A tryptophan on a helix near the target's N terminus is our landmark today, because the binder gathers both greasy side chains and lysines around its broad indole ring. The target is a deazaflavin-dependent nitroreductase family protein from Actinomycetota, and the binder is a 68-residue minibinder with three helices.

Here is the target: MSVSPVEVLMRIIDRSWPIIGPLARGHAAIYRMTGGRLGERFPGVPPILLLDHVGARSGRLRTTPLVYMRDGDRYVLVAAKGGHPTNPAWFYNLRAHPHATIQIGARRVQVAASEVIGEERQALWPRALAYTSHWRRYAKRVPPSRTIPLVLLQPR

And here is the starting binder: GMSEEEGERLAELLMFIVRVISQEHLTDARSKRLSEKIVAKFRSKGHPRAAEKFARMFREYVRQEAED

Modelled complex:
Amino acid sequence: MSVSPVEVLMRIIDRSWPIIGPLARGHAAIYRMTGGRLGERFPGVPPILLLDHVGARSGRLRTTPLVYMRDGDRYVLVAAKGGHPTNPAWFYNLRAHPHATIQIGARRVQVAASEVIGEERQALWPRALAYTSHWRRYAKRVPPSRTIPLVLLQPR
Amino acid sequence: GMSEEEGERLAELLMFIVRVISQEHLTDARSKRLSEKIVAKFRSKGHPRAAEKFARMFREYVRQEAED
Repeated sequence: MSVSPVEVLMRIIDRSWPIIGPLARGHAAIYRMTGGRLGERFPGVPPILLLDHVGARSGRLRTTPLVYMRDGDRYVLVAAKGGHPTNPAWFYNLRAHPHATIQIGARRVQVAASEVIGEERQALWPRALAYTSHWRRYAKRVPPSRTIPLVLLQPR
Repeated sequence: GMSEEEGERLAELLMFIVRVISQEHLTDARSKRLSEKIVAKFRSKGHPRAAEKFARMFREYVRQEAED
């Protein structure tokens, strides 16, 4: 009954196809001109940061775009992955290599990552679920064997 | 219609969107299905180079995720 994100995106692509080429060209130009500030914001979507981090196994630099929530000077990431049974690679990468850099628009911030557990998670998790409906939706749908990680990025 | 250059820029934009959506909204299986639909869309609209570019970017994305 529910419409999947795949179907939603494909409907948008299909309806927009006649004008989407010029829009895609304009978006790339604006992104370059603004130093990345406008390319990370999409209508109806929470703000997105770029996480520059080190692969846990490969040791290679990776860049992953992620939705984030602010908590004062800190940034909160939720490893939802659509309710998938396993955690995303970026979570394991940050566990292995917790020093990373985030980009928010033109601003780059060096951060230290930690998983939020215990009492701090109890306080922060309800705020994350209230922040965006998709985190709330996928929290309900994950298999019982998976607890969605909550990751805190502390500026350093 | 869409030029070849516009098709390549669209492939880049769609790949960025797919990366966001995959990390937030999709299981791995759904990410793969979405990528296949996008490739098929480019091909059905006569843009095989954009289709191949998108497919290469998606394969690299998957390889990077699996590598770590």

Every structure here, and every verdict on whether binding rises, falls or holds, is computed rather than measured. Each variant is made from the best design so far, which I'll call the current lead, and compared with it.

We begin with Lys45Leu, in the binder's second helix, where the lysine lies against that tryptophan, target Trp17. Benchmarked against the starting design, this variant ranks lower for predicted binding. It can't be placed reliably on the target, so there are no new contacts to tell us why.

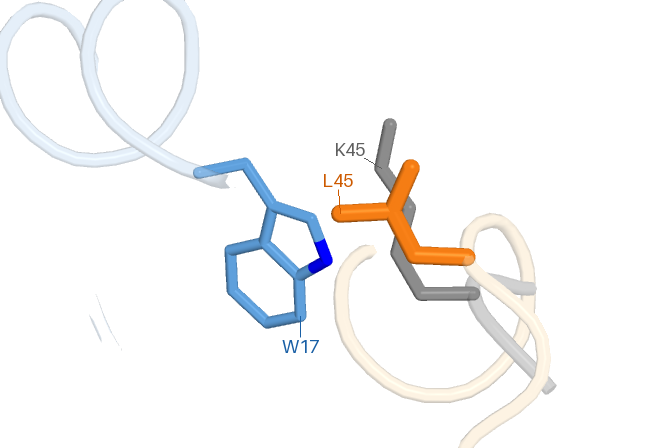
Lys45Leu is shown beside target Trp17, with the old side chain in gray, the new one in orange and the target in blue. Each close-up shows one of several predicted models, with close polar atoms joined by dashes; the text follows the consensus of the predictions, so the two can differ.

Val20Leu is in the first helix, where the valine touches target Ile48 and Pro65. What this edit does to predicted binding is strengthen it. Leucine keeps both partners and also reaches target Leu66, so its extra carbon probably fills this hydrophobic patch more fully. We carry Leu20 forward.

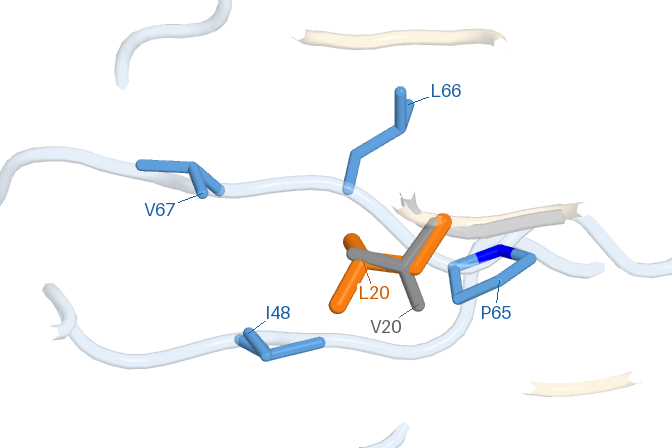
Val20Leu is shown with target Ile48, Pro65, Leu66 and Val67.

His25Phe sits at the end of that helix. The histidine rests against target Pro5, His134 and Tyr138, and hydrogen-bonds to Tyr138 through both side chain and backbone. For this binder, the edit is predicted to help binding. Phenylalanine gives up the side-chain hydrogen bond but keeps the rest, which suggests that a nonpolar ring suits this spot better than a polar one. Phe25 joins the current lead.

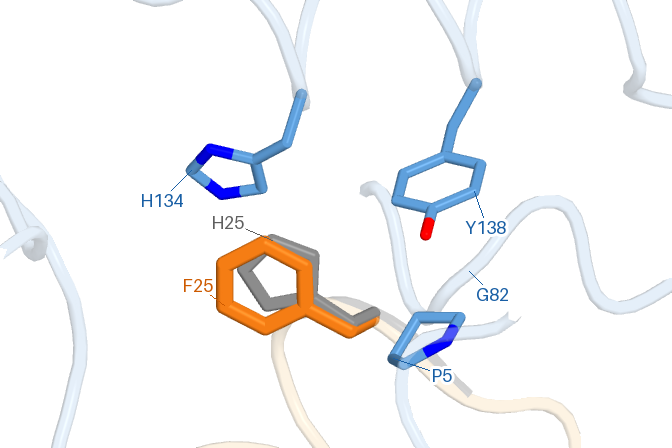
His25Phe appears among target Pro5, Gly82, His134 and Tyr138.

Arg19Lys changes a first-helix arginine that touches target Pro65 and hydrogen-bonds to the backbone of target Thr63. Following this edit, the target is expected to be bound about as well as before. Lysine makes the same contacts, so either long, positive donor seems to serve. The current lead keeps its arginine.

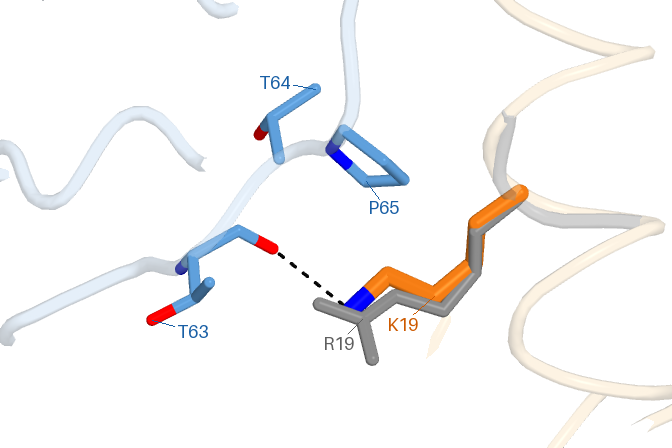
Arg19Lys lies alongside target Thr63, Thr64 and Pro65.

Over in the third helix, Glu67Lys replaces a glutamate that touches target Ser58 and forms salt bridges with target Arg60 and Arg62. The prediction is a large regression from the current lead. No dependable bound arrangement emerges, but a likely cause is that a positive charge now faces the arginines, turning attraction into repulsion.

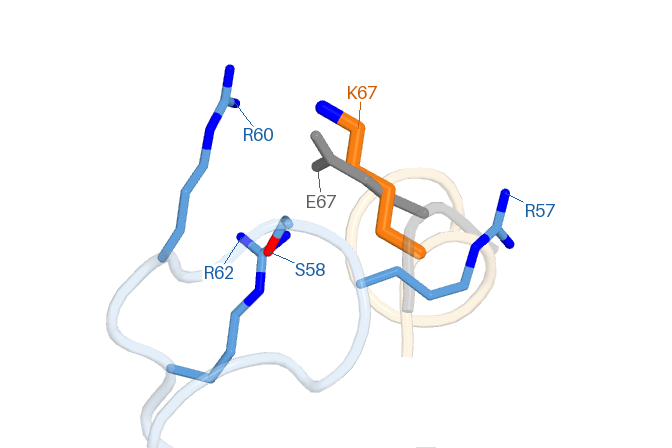
Glu67Lys, laid onto the earlier design's pose, is shown with target Arg57, Ser58, Arg60 and Arg62.

Leu34Val takes us to the second helix, where the leucine nestles against target Val6, Leu9 and Met10. Introducing valine lowers the modelled affinity. It still touches Val6 and Leu9 but loses Met10, and neighbouring contacts shift. The shorter side chain probably covers too little of this greasy helix face.

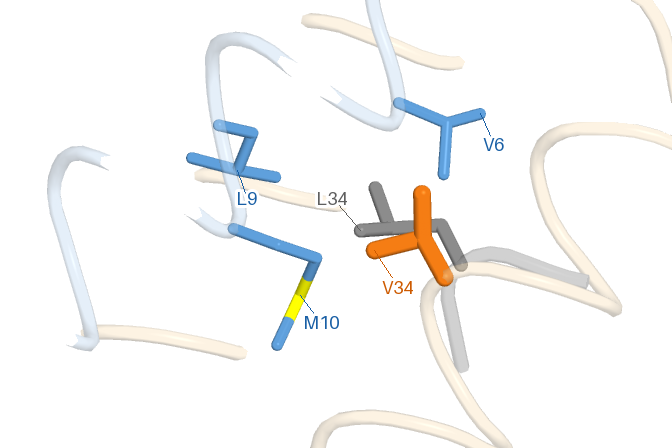
Leu34Val is shown with target Val6, Leu9 and Met10.

Phe16Val alters a first-helix residue whose ring spans target Phe42, Ile48, Leu50 and Pro65. Against the current lead, this variant ranks lower for predicted binding. Valine only grazes Pro65, presumably leaving bare a hydrophobic surface that the ring had covered.

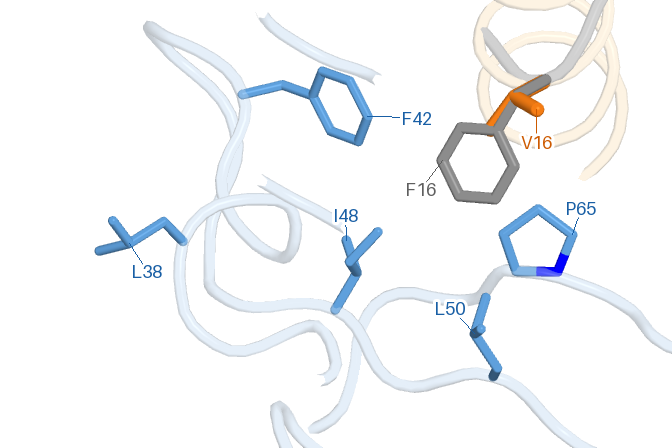
Phe16Val appears with target Leu38, Phe42, Ile48, Leu50 and Pro65.

Asp28Pro is at the start of the second helix. The aspartate forms a salt bridge with target Lys81 and lies against target His84, hydrogen-bonding to it through side chain and backbone. The edit weakens predicted binding greatly. Proline still touches His84, but with neither a charge nor a backbone NH it makes none of those polar links. The backbone hydrogen bonds from binder Gln23 and Glu24 to target Lys81 and Gly82 also go, so the damage seems to spread along this target loop.

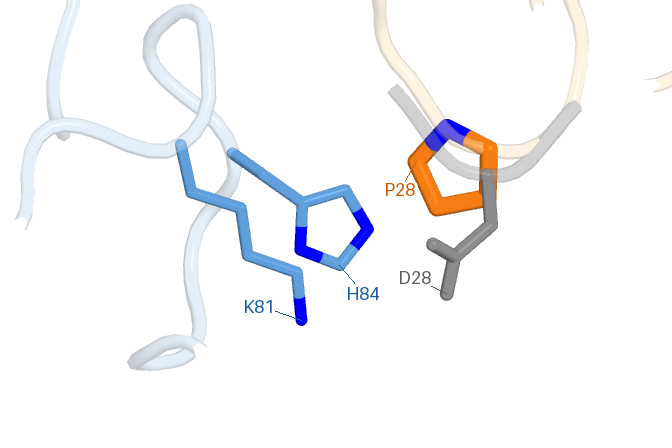
Asp28Pro is shown beside target Lys81 and His84.

Now take Glu24Val, in the first helix. The glutamate touches target Val67 and hydrogen-bonds to its backbone, as well as to target His134 and Trp135, while its own backbone bonds to target Gly82. This edit is predicted to hinder binding severely. Valine keeps the Val67 packing and the Gly82 bond, but its side chain cannot accept hydrogen bonds, and losing that network is the likely cost.

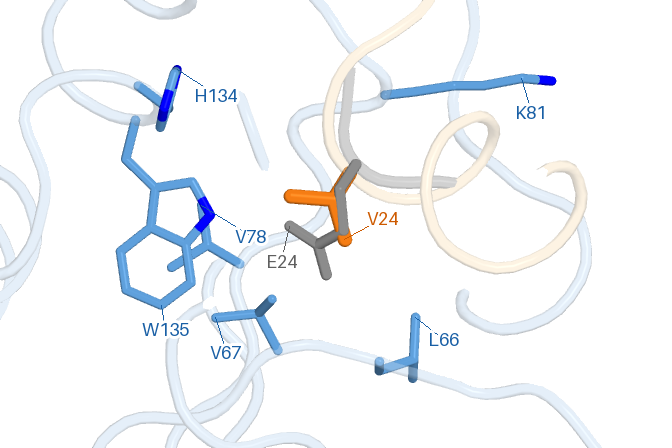
Glu24Val appears among target Leu66, Val67, Val78, Lys81, His134 and Trp135.

Phe25Leu returns to the end of the first helix, where the ring meets target Pro5, His134 and Tyr138. After this edit, we expect the target to be bound less well than by the current lead. Leucine retains His134 and Tyr138, including the backbone hydrogen bond, but loses Pro5. Taken with the histidine result, that suggests a preference for both the reach of a ring and a nonpolar surface.

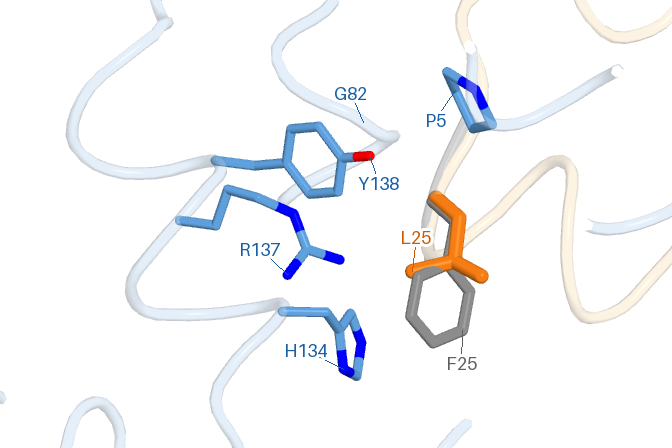
Phe25Leu is shown with target Pro5, His134, Arg137 and Tyr138.

Glu24Asp edits the glutamate that hydrogen-bonds to target His134, Trp135 and the Val67 backbone. The computed result is a large step down from the current lead. Aspartate keeps the charge and the bonds to target Val67 and Gly82, but, being one carbon shorter, it misses His134 and Trp135. Some packing by binder Phe16 and Phe25 goes too. Valine loses those same two partners, so reaching them appears to matter more than charge alone.

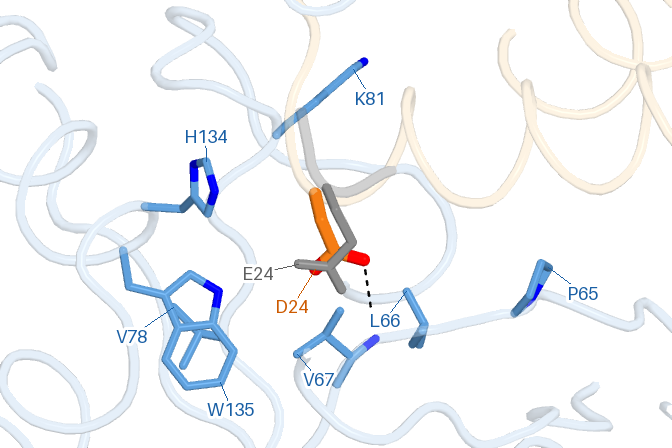
Glu24Asp is shown with target residues including Val67, Lys81, His134 and Trp135.

Ile21Leu concerns a first-helix residue that only brushes target Leu9. Introducing it raises the binder's predicted affinity. Leucine's contact with Leu9 is just as faint. Elsewhere, binder Lys41 shifts its packing from target Asp14 to Met10, and binder Gln23 loses a hydrogen bond to target Trp90. These contacts don't explain the gain. Leu21 is carried forward with Leu20 and Phe25.

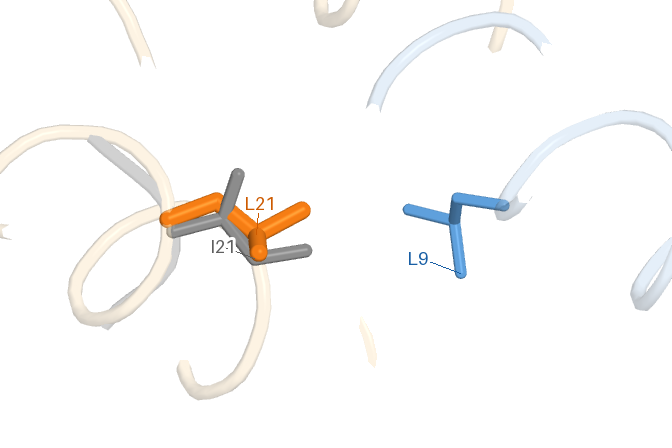
Ile21Leu is shown near target Leu9.

On this new background comes Asp28Pro, with the aspartate again linked to target Lys81 and His84. Benchmarked against the current lead, the variant ranks lower for predicted binding. Proline now touches both residues, but the salt bridge and hydrogen bonds are gone, as is the backbone bond from binder Glu24 to target Gly82. On either background, packing seems a poor substitute for these polar links.

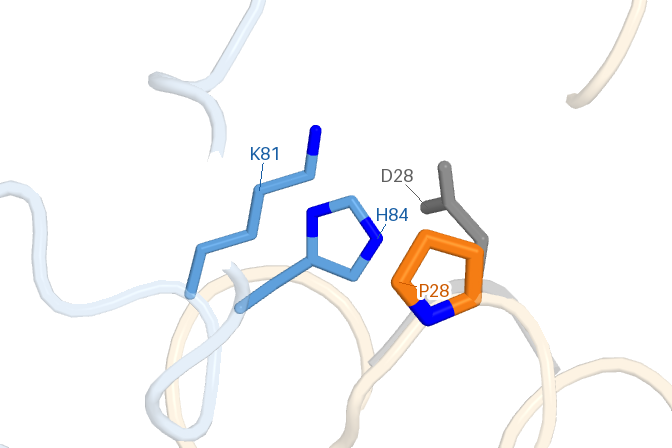
Asp28Pro appears with target Lys81 and His84.

Leu26Phe lies in the loop between the first two helices, where the leucine touches target Pro5 and Val6. What it does to modelled binding is weaken it. The ring keeps Pro5 and trades Val6 for target Leu9, while binder Leu14, Ile17 and Leu20 lose touch with target Ile13, Leu9 and Leu66, respectively. The added bulk may nudge the first helix out of its seat.

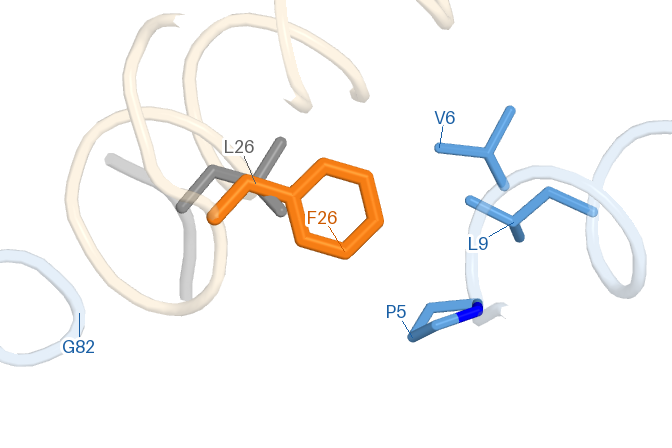
Leu26Phe is shown among target Pro5, Val6, Leu9 and Gly82.

Leu34Trp revisits the second-helix leucine that covers target Val6, Leu9 and Met10. For this binder, the edit is predicted to hurt binding badly. Tryptophan touches Val6 and Met10 but loses Leu9, and contacts slip elsewhere, including the backbone hydrogen bond from binder Asp28 to target His84. With valine apparently too small and tryptophan too large, this position seems to select for fit.

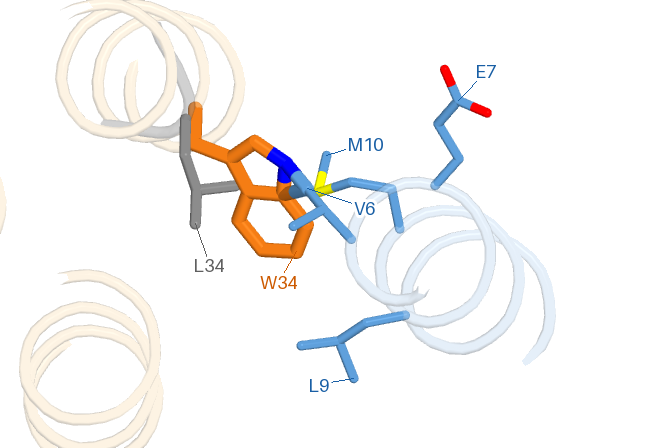
Leu34Trp appears beside target Val6, Glu7, Leu9 and Met10.

Gln23Arg changes a first-helix glutamine that lies against target Thr64 and Leu66 and shares a backbone hydrogen bond with target Lys81. Following this edit, the target is expected to be bound far worse than by the current lead. The variant's placement is too uncertain to read contacts from, though a longer, positive side chain may be hard to accommodate so near Lys81.

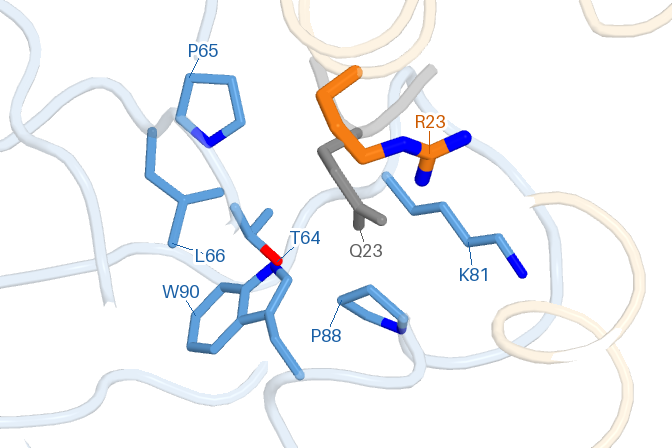
Gln23Arg is shown with target Thr64, Pro65, Leu66, Lys81, Pro88 and Trp90.

Phe42Leu edits the binder's own Phe42, in the second helix, which leans on target Trp17. The prediction is essentially no change from the current lead. Leucine still touches Trp17, and binder His47 gains a contact with it as binder Lys41 loses one. An aromatic ring seems dispensable here, but without a gain the phenylalanine stays.

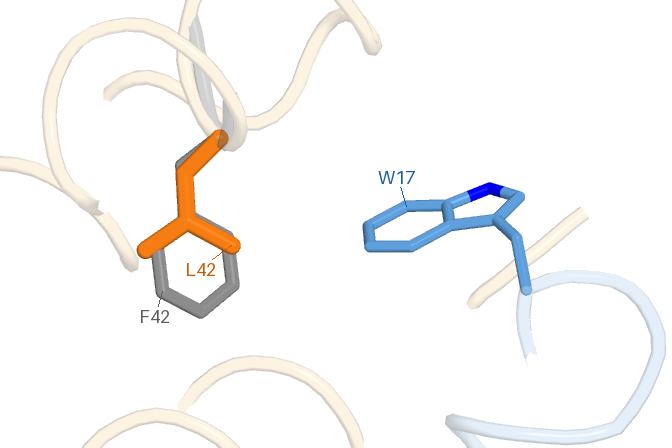
Phe42Leu is shown against target Trp17.

The best design overall is therefore Val20Leu/Ile21Leu/His25Phe. It ranks far above the start for predicted binding, and its interface is modelled with confidence.

Here is its sequence: GMSEEEGERLAELLMFIVRLLSQEFLTDARSKRLSEKIVAKFRSKGHPRAAEKFARMFREYVRQEAED

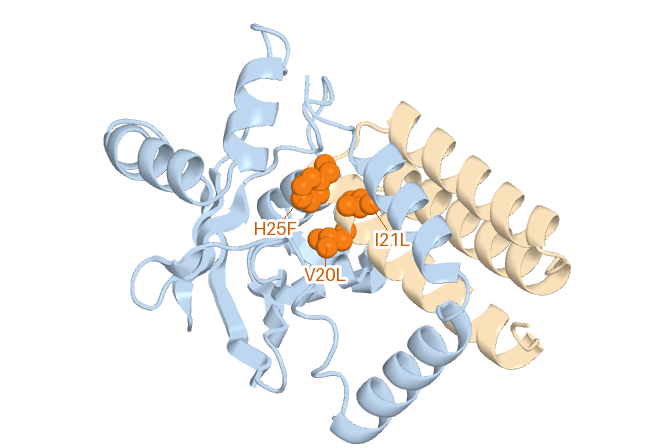
The whole final complex is shown with the target in pale blue, the binder in pale orange and the side chains that differ from the start as orange spheres.

So what does this target want from a binder? The predictions favor well-placed polar anchors: a glutamate at binder position 24 that reaches target His134 and Trp135, an aspartate at 28 for target Lys81 and His84, and a glutamate at 67 facing target Arg60 and Arg62, with glutamine kept at 23. Around those anchors they favor hydrophobic side chains of matching size, namely phenylalanine at binder positions 16 and 25 and leucine at 20, 21, 26 and 34. There is some freedom at 19, where lysine can stand in for arginine, and at 42, where leucine can replace phenylalanine.

The predictions argue most strongly against a positive side chain at binder position 23 or 67, a shorter one at 24, proline at 28 and tryptophan at 34. They also disfavor trimming 16, 25 or 34, enlarging 26, and swapping the binder's Lys45 for leucine beside the target's Trp17.